Point mutants of a minibinder against a Fictibacillus anti-sigma factor antagonist

The binder covered a largely helical surface of the anti-sigma factor antagonist from Fictibacillus, together with adjoining loops. This surface presented a mixture of hydrophobic, polar and charged side chains.

Target sequence: MNLQINHHTIEQTHSLKLAGEVDAYTAPKLKEVLVPLTEKEGQEIIIDLSGIEYMDSTGLGIFVGALKSTKANNSSMKLRGMTERVRRIFEITGLTEVMDIENEVKGEAK

Starting design, a 76-residue helical minibinder: NVDFKNMTEADFDALAQYFRDVIYPGGFDLDDMAMKIMAPFVDFYNLKFDPEGDDEELAREQLEKFLKLVEEYKNQ

The predicted pose of the binder on its target:
């Protein structure tokens, strides 16, 4: 129900720290902050998800749209700090294969 | 025909992998159709495996929606 977004920008690097839940009720707030950043050329966007306890398909769609937008604008998006619950959502949808996730063990033992 | 009442996390992972293999045979490709198909799957997972989630009827509806969309995709 609640989402806090802390946003800091240094030059072309944008750091977003999210806390709370990303669902249909909070998604508009996230979209309002994140999407404009993804539409700029040559930006680096770093999203800290360590404070996010819940995410549904609406929230996931925002991150997918943001990824597509960064690719279209020669920008990049990196995710970090996912809780296990949130990581599972990205894993079951296959998004761990395409998102740049700092703390994930991609291609390691399995 | 998935038995959602008896699904474990491992059963869910196998189902997820099977459907991803059907939908993305050459690897994962993020498009609007993929998200449309996977959205009810995500919602089903959250309803079924959330400690506070106890709405079996809603969970069944999401799973059925997911399975219908997968079948429609396969028949294109």
């Amino acid at each position: 129900m609640n989402l806090q977004i802390n946003h800091h920008t240094i030059e072309q690097t944008h750091s977003l720290k999210l806390a709370g839940e990303v669902d249909a009720y909070t998604a508009p707030k996230l979209k309002e902050v994140l999407v404009p950043l993804t539409e700029k050329e040559g930006q680096e966007i770093i999203i800290d998800l360590s404070g996010i306890e819940y995410m549904d398909s609406t929230g996931l769609g925002i991150f997918v749209g943001a990824l597509k937008s960064t690719k279209a604008n020669n920008s990049s998006m990196k995710l970090r700090g996912m809780t296990e619950r949130v990581r599972r959502i990205f894993e079951i949808t296959g998004l761990t294969e395409v998102m740049d996730i700092e703390n994930e063990v991609k291609g390691e033992a399995k | 025909n998935v038995d959602f009442k008896n699904m474990t996390e491992a059963d869910f992972d196998a189902l997820a992998q099977y459907f991803r293999d059907v939908i993305y045979p050459g690897g994962f490709d993020l498009d609007d159709m993929a998200m449309k198909i996977m959205a009810p799957f995500v919602d089903f997972y959250n309803l079924k495996f959330d400690p506070e989630g106890d709405d079996e009827e809603l969970a069944r509806e999401q799973l059925e929606k997911f399975l219908k969309l997968v079948e429609e995709y396969k028949n294109q």

All structures and binding outcomes described here were computed, and none was measured. Each mutant was made from the best design so far and compared with it, and a mutation was carried forward only where stated.

1. The p.Met38Glu mutation put an acidic side chain in binder helix 2, where methionine had rested against target Thr93. Its predicted effect on binding was negligible. Glu38 still lay against Thr93, suggesting that its methylene groups could stand in for part of the methionine. Elsewhere, binder Glu9 gained a backbone hydrogen bond to target Arg88, while binder Phe12 left target Ile92 and binder Asp13 approached the like charge of target Glu91.

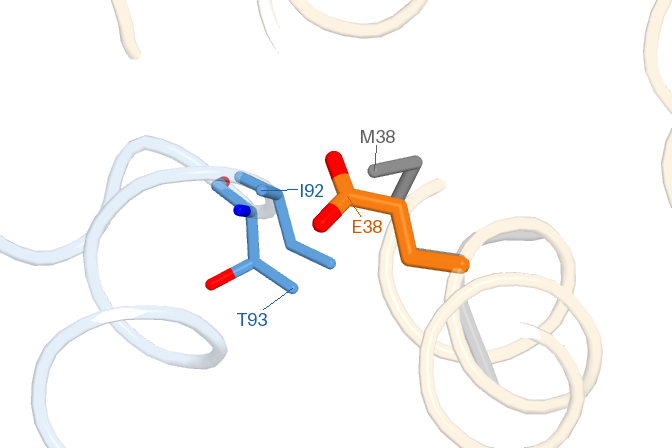
The p.Met38Glu site with target Ile92 and Thr93, showing the old side chain in gray, the new one in orange and target residues in blue. In every panel, a dashed line is a polar contact in that particular model; some don't hold up in repeat predictions, and the text doesn't count them.

2. In p.Asp43Gln, a neutral amide replaced a helix 2 aspartate that had hydrogen-bonded to target Ser57. The mutant's engagement with the target was predicted to remain steady. Gln43 found no lasting partner, and the backbone hydrogen bond from binder Asn46 to target Arg85 also disappeared, so neither bond appeared essential.

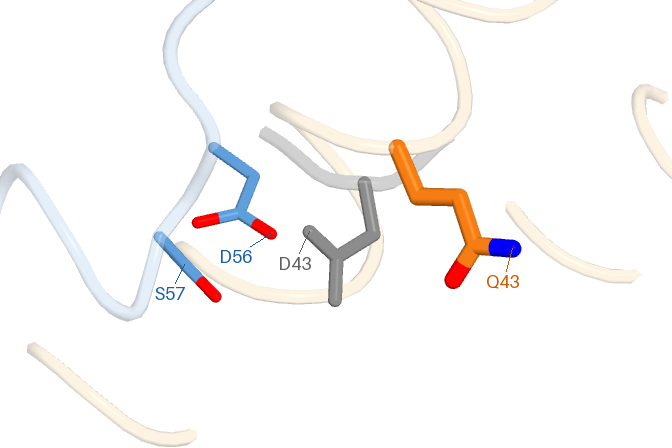
The p.Asp43Gln site with target Asp56 and Ser57.

3. The p.Phe49Trp mutation enlarged an aromatic residue in helix 2 that had only grazed target Arg85. Adding it to the binder was expected to make binding no different. Trp49 made no persistent target contact, which probably left the larger ring with little to contribute. Binder Phe19 came to touch target Thr93, while binder Asn46 lost its backbone bond to Arg85.

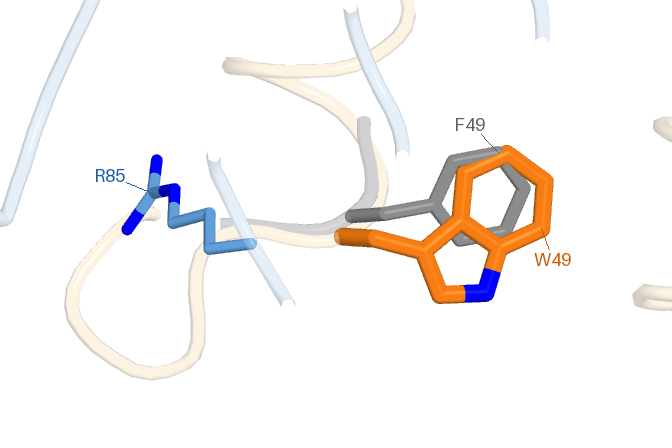
The p.Phe49Trp site with target Arg85.

4. The p.Asn46Lys mutation altered a helix 2 residue that had lain against target Tyr54 and hydrogen-bonded to target Arg85 and the Met55 backbone. Following the change, predicted binding was essentially unaltered. Lys46 kept the Tyr54 and Met55 contacts and reached target Ile89, but exchanged the bonds to Arg85 for a close approach of like charges. Among other shifts, binder Asp50 formed a salt bridge with Arg85 and binder Phe19 and Tyr24 engaged target Thr93, while binder Asp43 released target Ser57. Gains and losses may have cancelled.

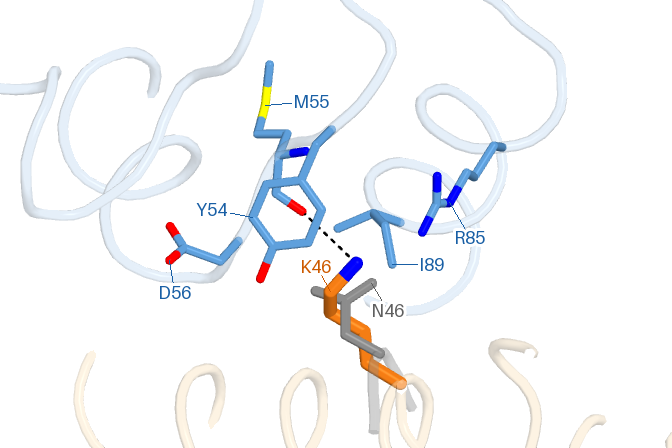
The p.Asn46Lys site with target Tyr54, Met55, Asp56, Arg85 and Ile89.

5. In p.Asp13Val, a small hydrophobic residue replaced a helix 1 aspartate that had formed a salt bridge with target Arg88. The prediction was that this did little to binding. Val13 leaned on Arg88 instead, while binder Phe12 lost contact with target Ile92 and binder Asn46 lost a hydrogen bond to target Arg85. Binder Glu9 still paired with Arg88, which may have made the charge at position 13 dispensable.

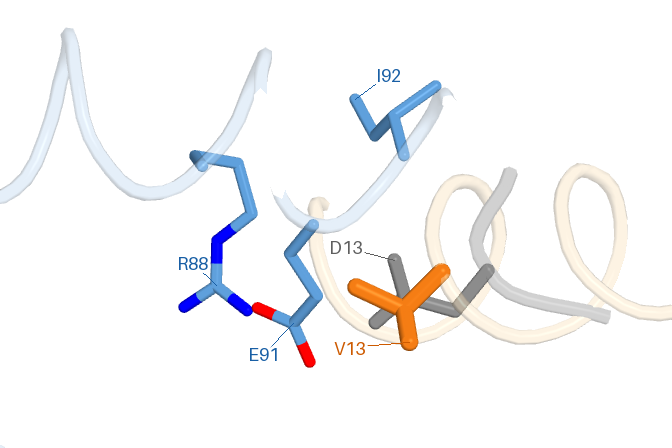
The p.Asp13Val site with target Arg88, Glu91 and Ile92.

6. The p.Met35Tyr mutation introduced an aromatic ring in helix 2, where methionine had touched target Val64. The computed effect on binding was neutral. Tyr35 retained that contact, lay over target Gly61 and hydrogen-bonded to the target backbone at Ser57 and Gly61. The added contacts brought no evident benefit, perhaps because the new bonds only repaid the cost of removing water from the polar groups.

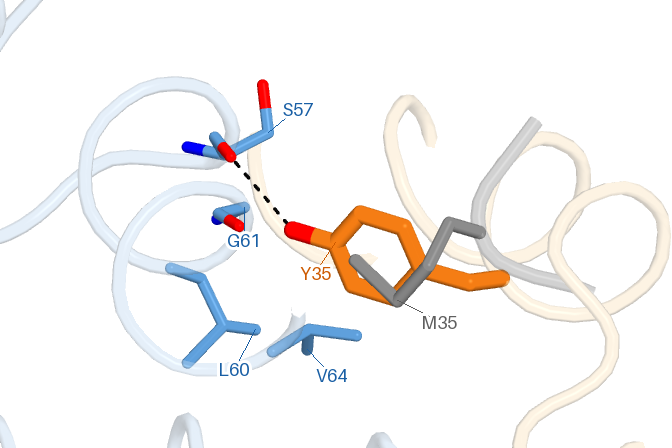
The p.Met35Tyr site with target Ser57, Leu60, Gly61 and Val64.

7. In p.Tyr45Asp, a short acidic residue replaced the helix 2 tyrosine that had nestled against target Arg88, Ile89 and Ile92. This mutant's engagement with the target was predicted to fall sharply. No reliable bound arrangement emerged, so contacts could not be assigned to Asp45. Aspartate probably could not cover the two isoleucines as the ring had, and any attraction to Arg88 seemed insufficient to compensate.

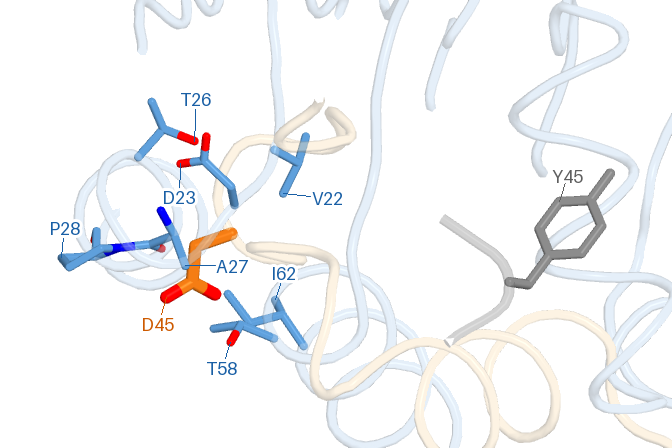
The p.Tyr45Asp mutant laid onto the earlier design's pose, with target residues including Val22, Asp23, Thr58 and Ile62.

8. The p.Lys36Glu mutation reversed the charge of a helix 2 residue that had no regular contact with the target. Introducing it was expected to leave binding much as it was. Glu36 likewise did not engage the target, a plausible reason why either charge was tolerated.

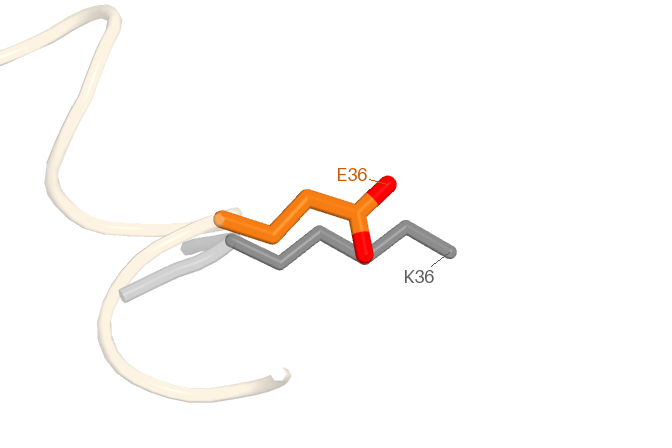
The p.Lys36Glu site, with no target residue close enough to be drawn.

9. In p.Val42Lys, a long, positively charged side chain replaced a helix 2 valine that had fitted against target Asp56, Ser57 and Ile89. Following this mutation, predicted binding was greatly reduced. The binder could no longer be placed on the target with confidence. Although Asp56 offered an opposite charge, the space probably suited a compact nonpolar group and could not accommodate the length and charge of lysine.

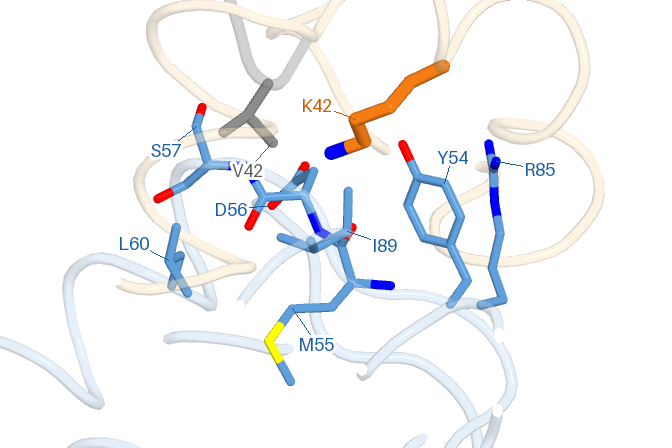
The p.Val42Lys mutant laid onto the earlier design's pose, with target residues including Asp56, Ser57, Leu60 and Ile89.

10. The p.Leu30Arg mutation changed a loop leucine that had touched target Val64 and Leu95 and hydrogen-bonded through its backbone to target Lys68. The prediction indicated no appreciable change in binding. Arg30 held none of these contacts, and binder Phe28 and Asn46 lost links to target Gly94 and Arg85, respectively. The leucine therefore seemed to play a minor part, and the loop may have let arginine turn toward solvent.

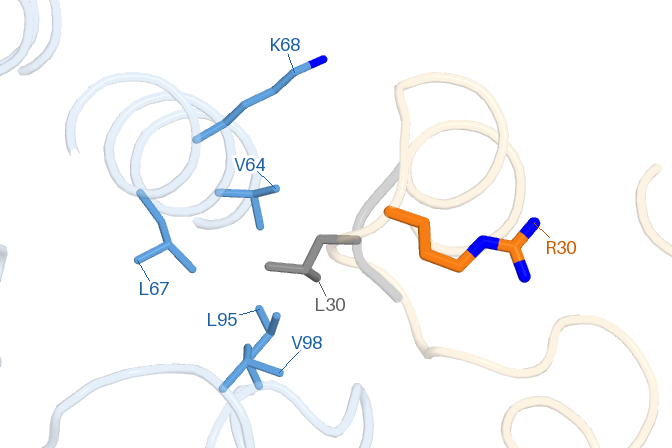
The p.Leu30Arg site with target Val64, Leu67, Lys68, Leu95 and Val98.

11. In p.Tyr45Arg, a long basic side chain replaced the helix 2 ring that had contacted target Arg88, Ile89 and Ile92. The predicted effect on binding was strongly unfavorable, and the bound arrangement was too uncertain to interpret. Repulsion from Arg88 may have contributed. However, aspartate had also fared badly here, so the simpler inference was that this patch needed a broad, uncharged packing surface.

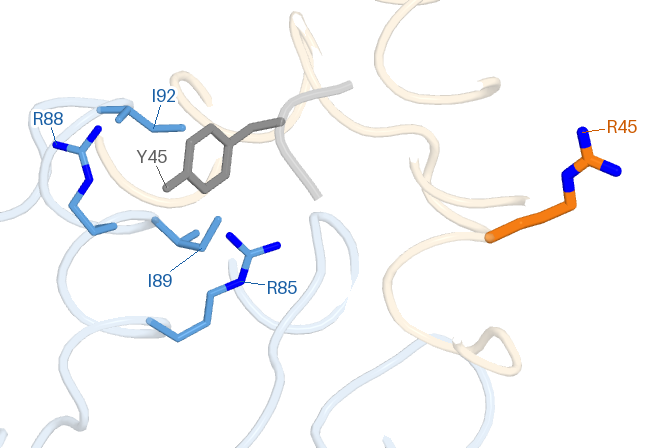
The p.Tyr45Arg mutant laid onto the earlier design's pose, with target Arg85, Arg88, Ile89 and Ile92.

12. The p.Asn46Leu mutation removed the helix 2 amide that had touched target Tyr54 and hydrogen-bonded to target Met55 and Arg85. The mutant's engagement was predicted to strengthen, and it became the best design so far. Leu46 gave up the hydrogen bonds and settled against target Tyr54 and Asp56. Binder Met38 reached target Leu60, binder Phe19 met target Thr93 and binder Asp50 paired with Arg85, while binder Phe28 left target Gly94. The Phe19 and Asp50 contacts had also appeared with Lys46, so leucine's advantage may have lain in supplying nonpolar packing without placing a positive charge beside Arg85.

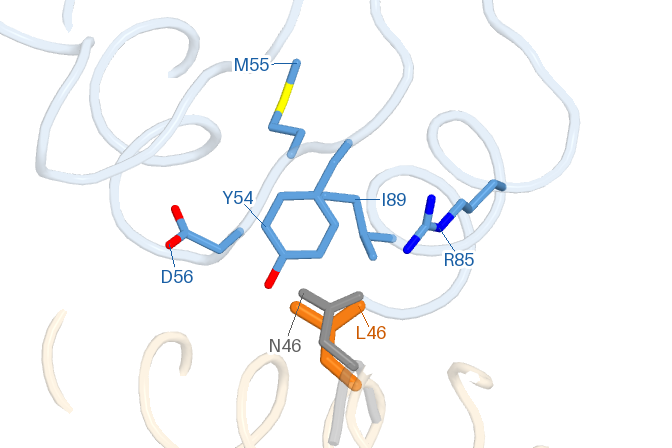
The p.Asn46Leu site with target Tyr54, Met55, Asp56, Arg85 and Ile89.

13. In the design carrying Leu46, p.Asp13Asn neutralized the helix 1 aspartate that had paired with target Arg88. Adding this mutation was expected to make binding neither tighter nor weaker. Asn13 only brushed Arg88. As with valine at this position, the result suggested that the salt bridge was expendable.

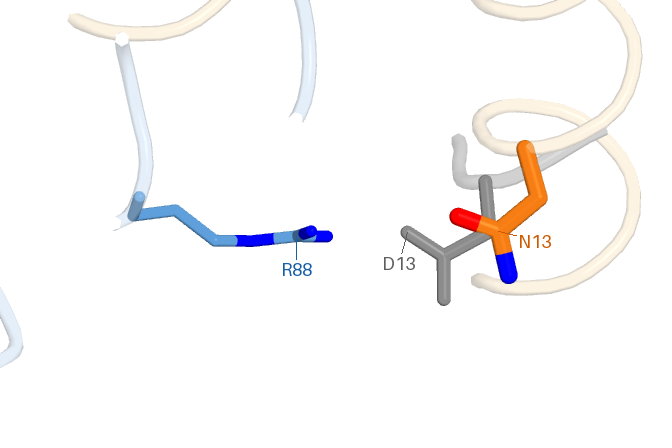
The p.Asp13Asn site with target Arg88.

14. The p.Val70Leu mutation lengthened a hydrophobic side chain in helix 3 that had made no sustained target contact. With this change, predicted binding was enhanced, and Leu70 was carried forward alongside Leu46. Leucine did not engage the target either, so the contacts did not explain the gain. Its greater preference for helices, or better packing within the binder, might have steadied the fold.

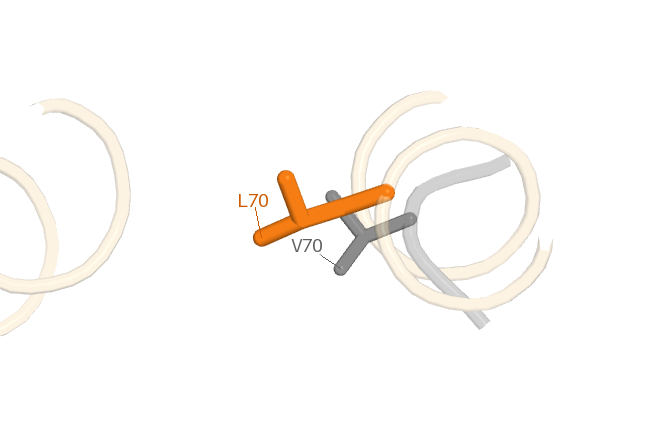
The p.Val70Leu site, with no target residue near enough to be shown.

15. In p.Arg20Val, valine replaced a helix 1 arginine that, in the best design so far, had hydrogen-bonded to the target backbone at Glu91 and Ile92 and lain along Thr93 and Gly94. The prediction was for about the same binding. Val20 kept only the Gly94 contact. The arginine's bonds may have yielded little net benefit, given competition from water and the cost of ordering a flexible side chain.

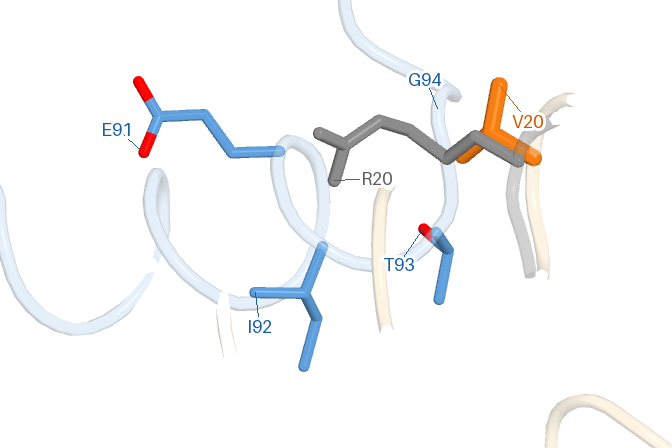
The p.Arg20Val site with target Glu91, Ile92, Thr93 and Gly94.

16. The p.Pro40Tyr mutation replaced a helix 2 proline that had no stable contact with the target. Its computed effect on binding was favorable, and Tyr40 joined Leu46 and Leu70 in the best design so far. The tyrosine also lacked a steady target partner, leaving no direct explanation at the interface. Proline cannot donate a backbone hydrogen bond, so its removal may have regularized the helix bearing Val42, Tyr45 and Leu46, although a contribution from the ring itself could not be excluded.

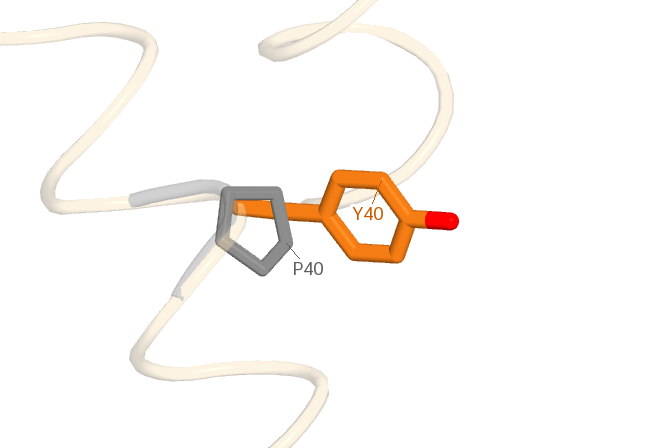
The p.Pro40Tyr site, with no target residue within drawing range.

17. In p.Gly53Arg, a long basic side chain was added at a loop position that had not engaged the target. The mutant's predicted binding held steady, and the mutation was not retained. Arg53 formed a salt bridge with target Glu21 and lay against target Tyr54, but also approached the positive charge of target Arg85. That repulsion, or the loss of glycine's backbone freedom, may have offset the new contacts.

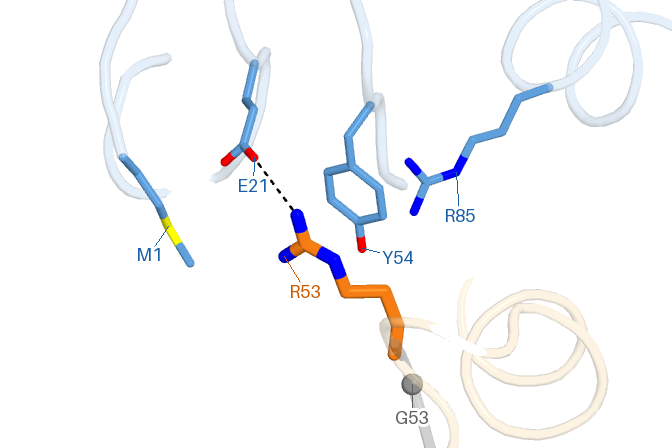
The p.Gly53Arg site with target Met1, Glu21, Tyr54 and Arg85.

The best design overall combined p.Asn46Leu, p.Val70Leu and p.Pro40Tyr. It was predicted to bind far better than the starting design, and its interface was modelled with confidence.

Final sequence: NVDFKNMTEADFDALAQYFRDVIYPGGFDLDDMAMKIMAYFVDFYLLKFDPEGDDEELAREQLEKFLKLLEEYKNQ

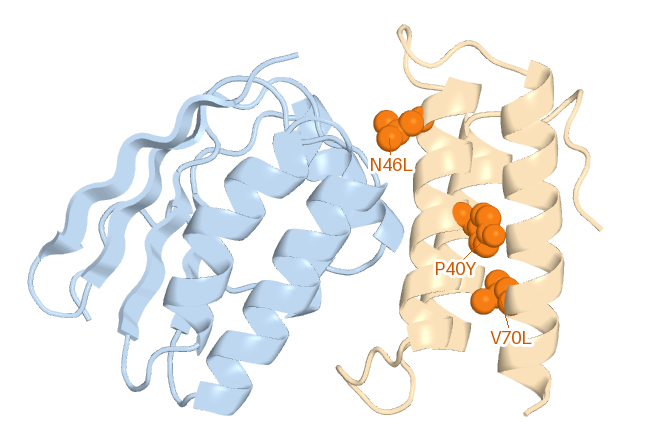
The final complex, with the target in pale blue, the binder in pale orange and side chains that differ from the start as orange spheres.

Taken together, the predictions favored an interface carried by binder helix 2. They supported an aromatic residue at position 45 over target Arg88, Ile89 and Ile92, a compact nonpolar residue at position 42 against target Ser57 and Ile89, and leucine at position 46, which in the final model touched target Tyr54, Asp56 and Ile89. Outside the contact surface, they preferred tyrosine to proline at position 40 and leucine to valine at position 70, possibly because these supported the binder's helices.

Around this center, binder Phe12, Ala16 and Phe41 covered target Ile92, binder Phe19, Tyr24 and Met38 met target Thr93, and binder Phe28 lay on the patch around target Val64 and Leu67. Acidic binder residues faced the target's arginines, with Glu9 and Asp13 at Arg88 and Asp50 and Glu52 at Arg85. Most of these residues were not varied, so their individual importance remained unknown. Positions 13, 20, 30, 35, 36, 38, 43, 49 and 53 tolerated the single mutations tried, and extra polar contacts at positions 35 and 53 gave no predicted gain. Above all, the predictions favored preserving the packing at positions 42 and 45 and avoiding charged side chains at both.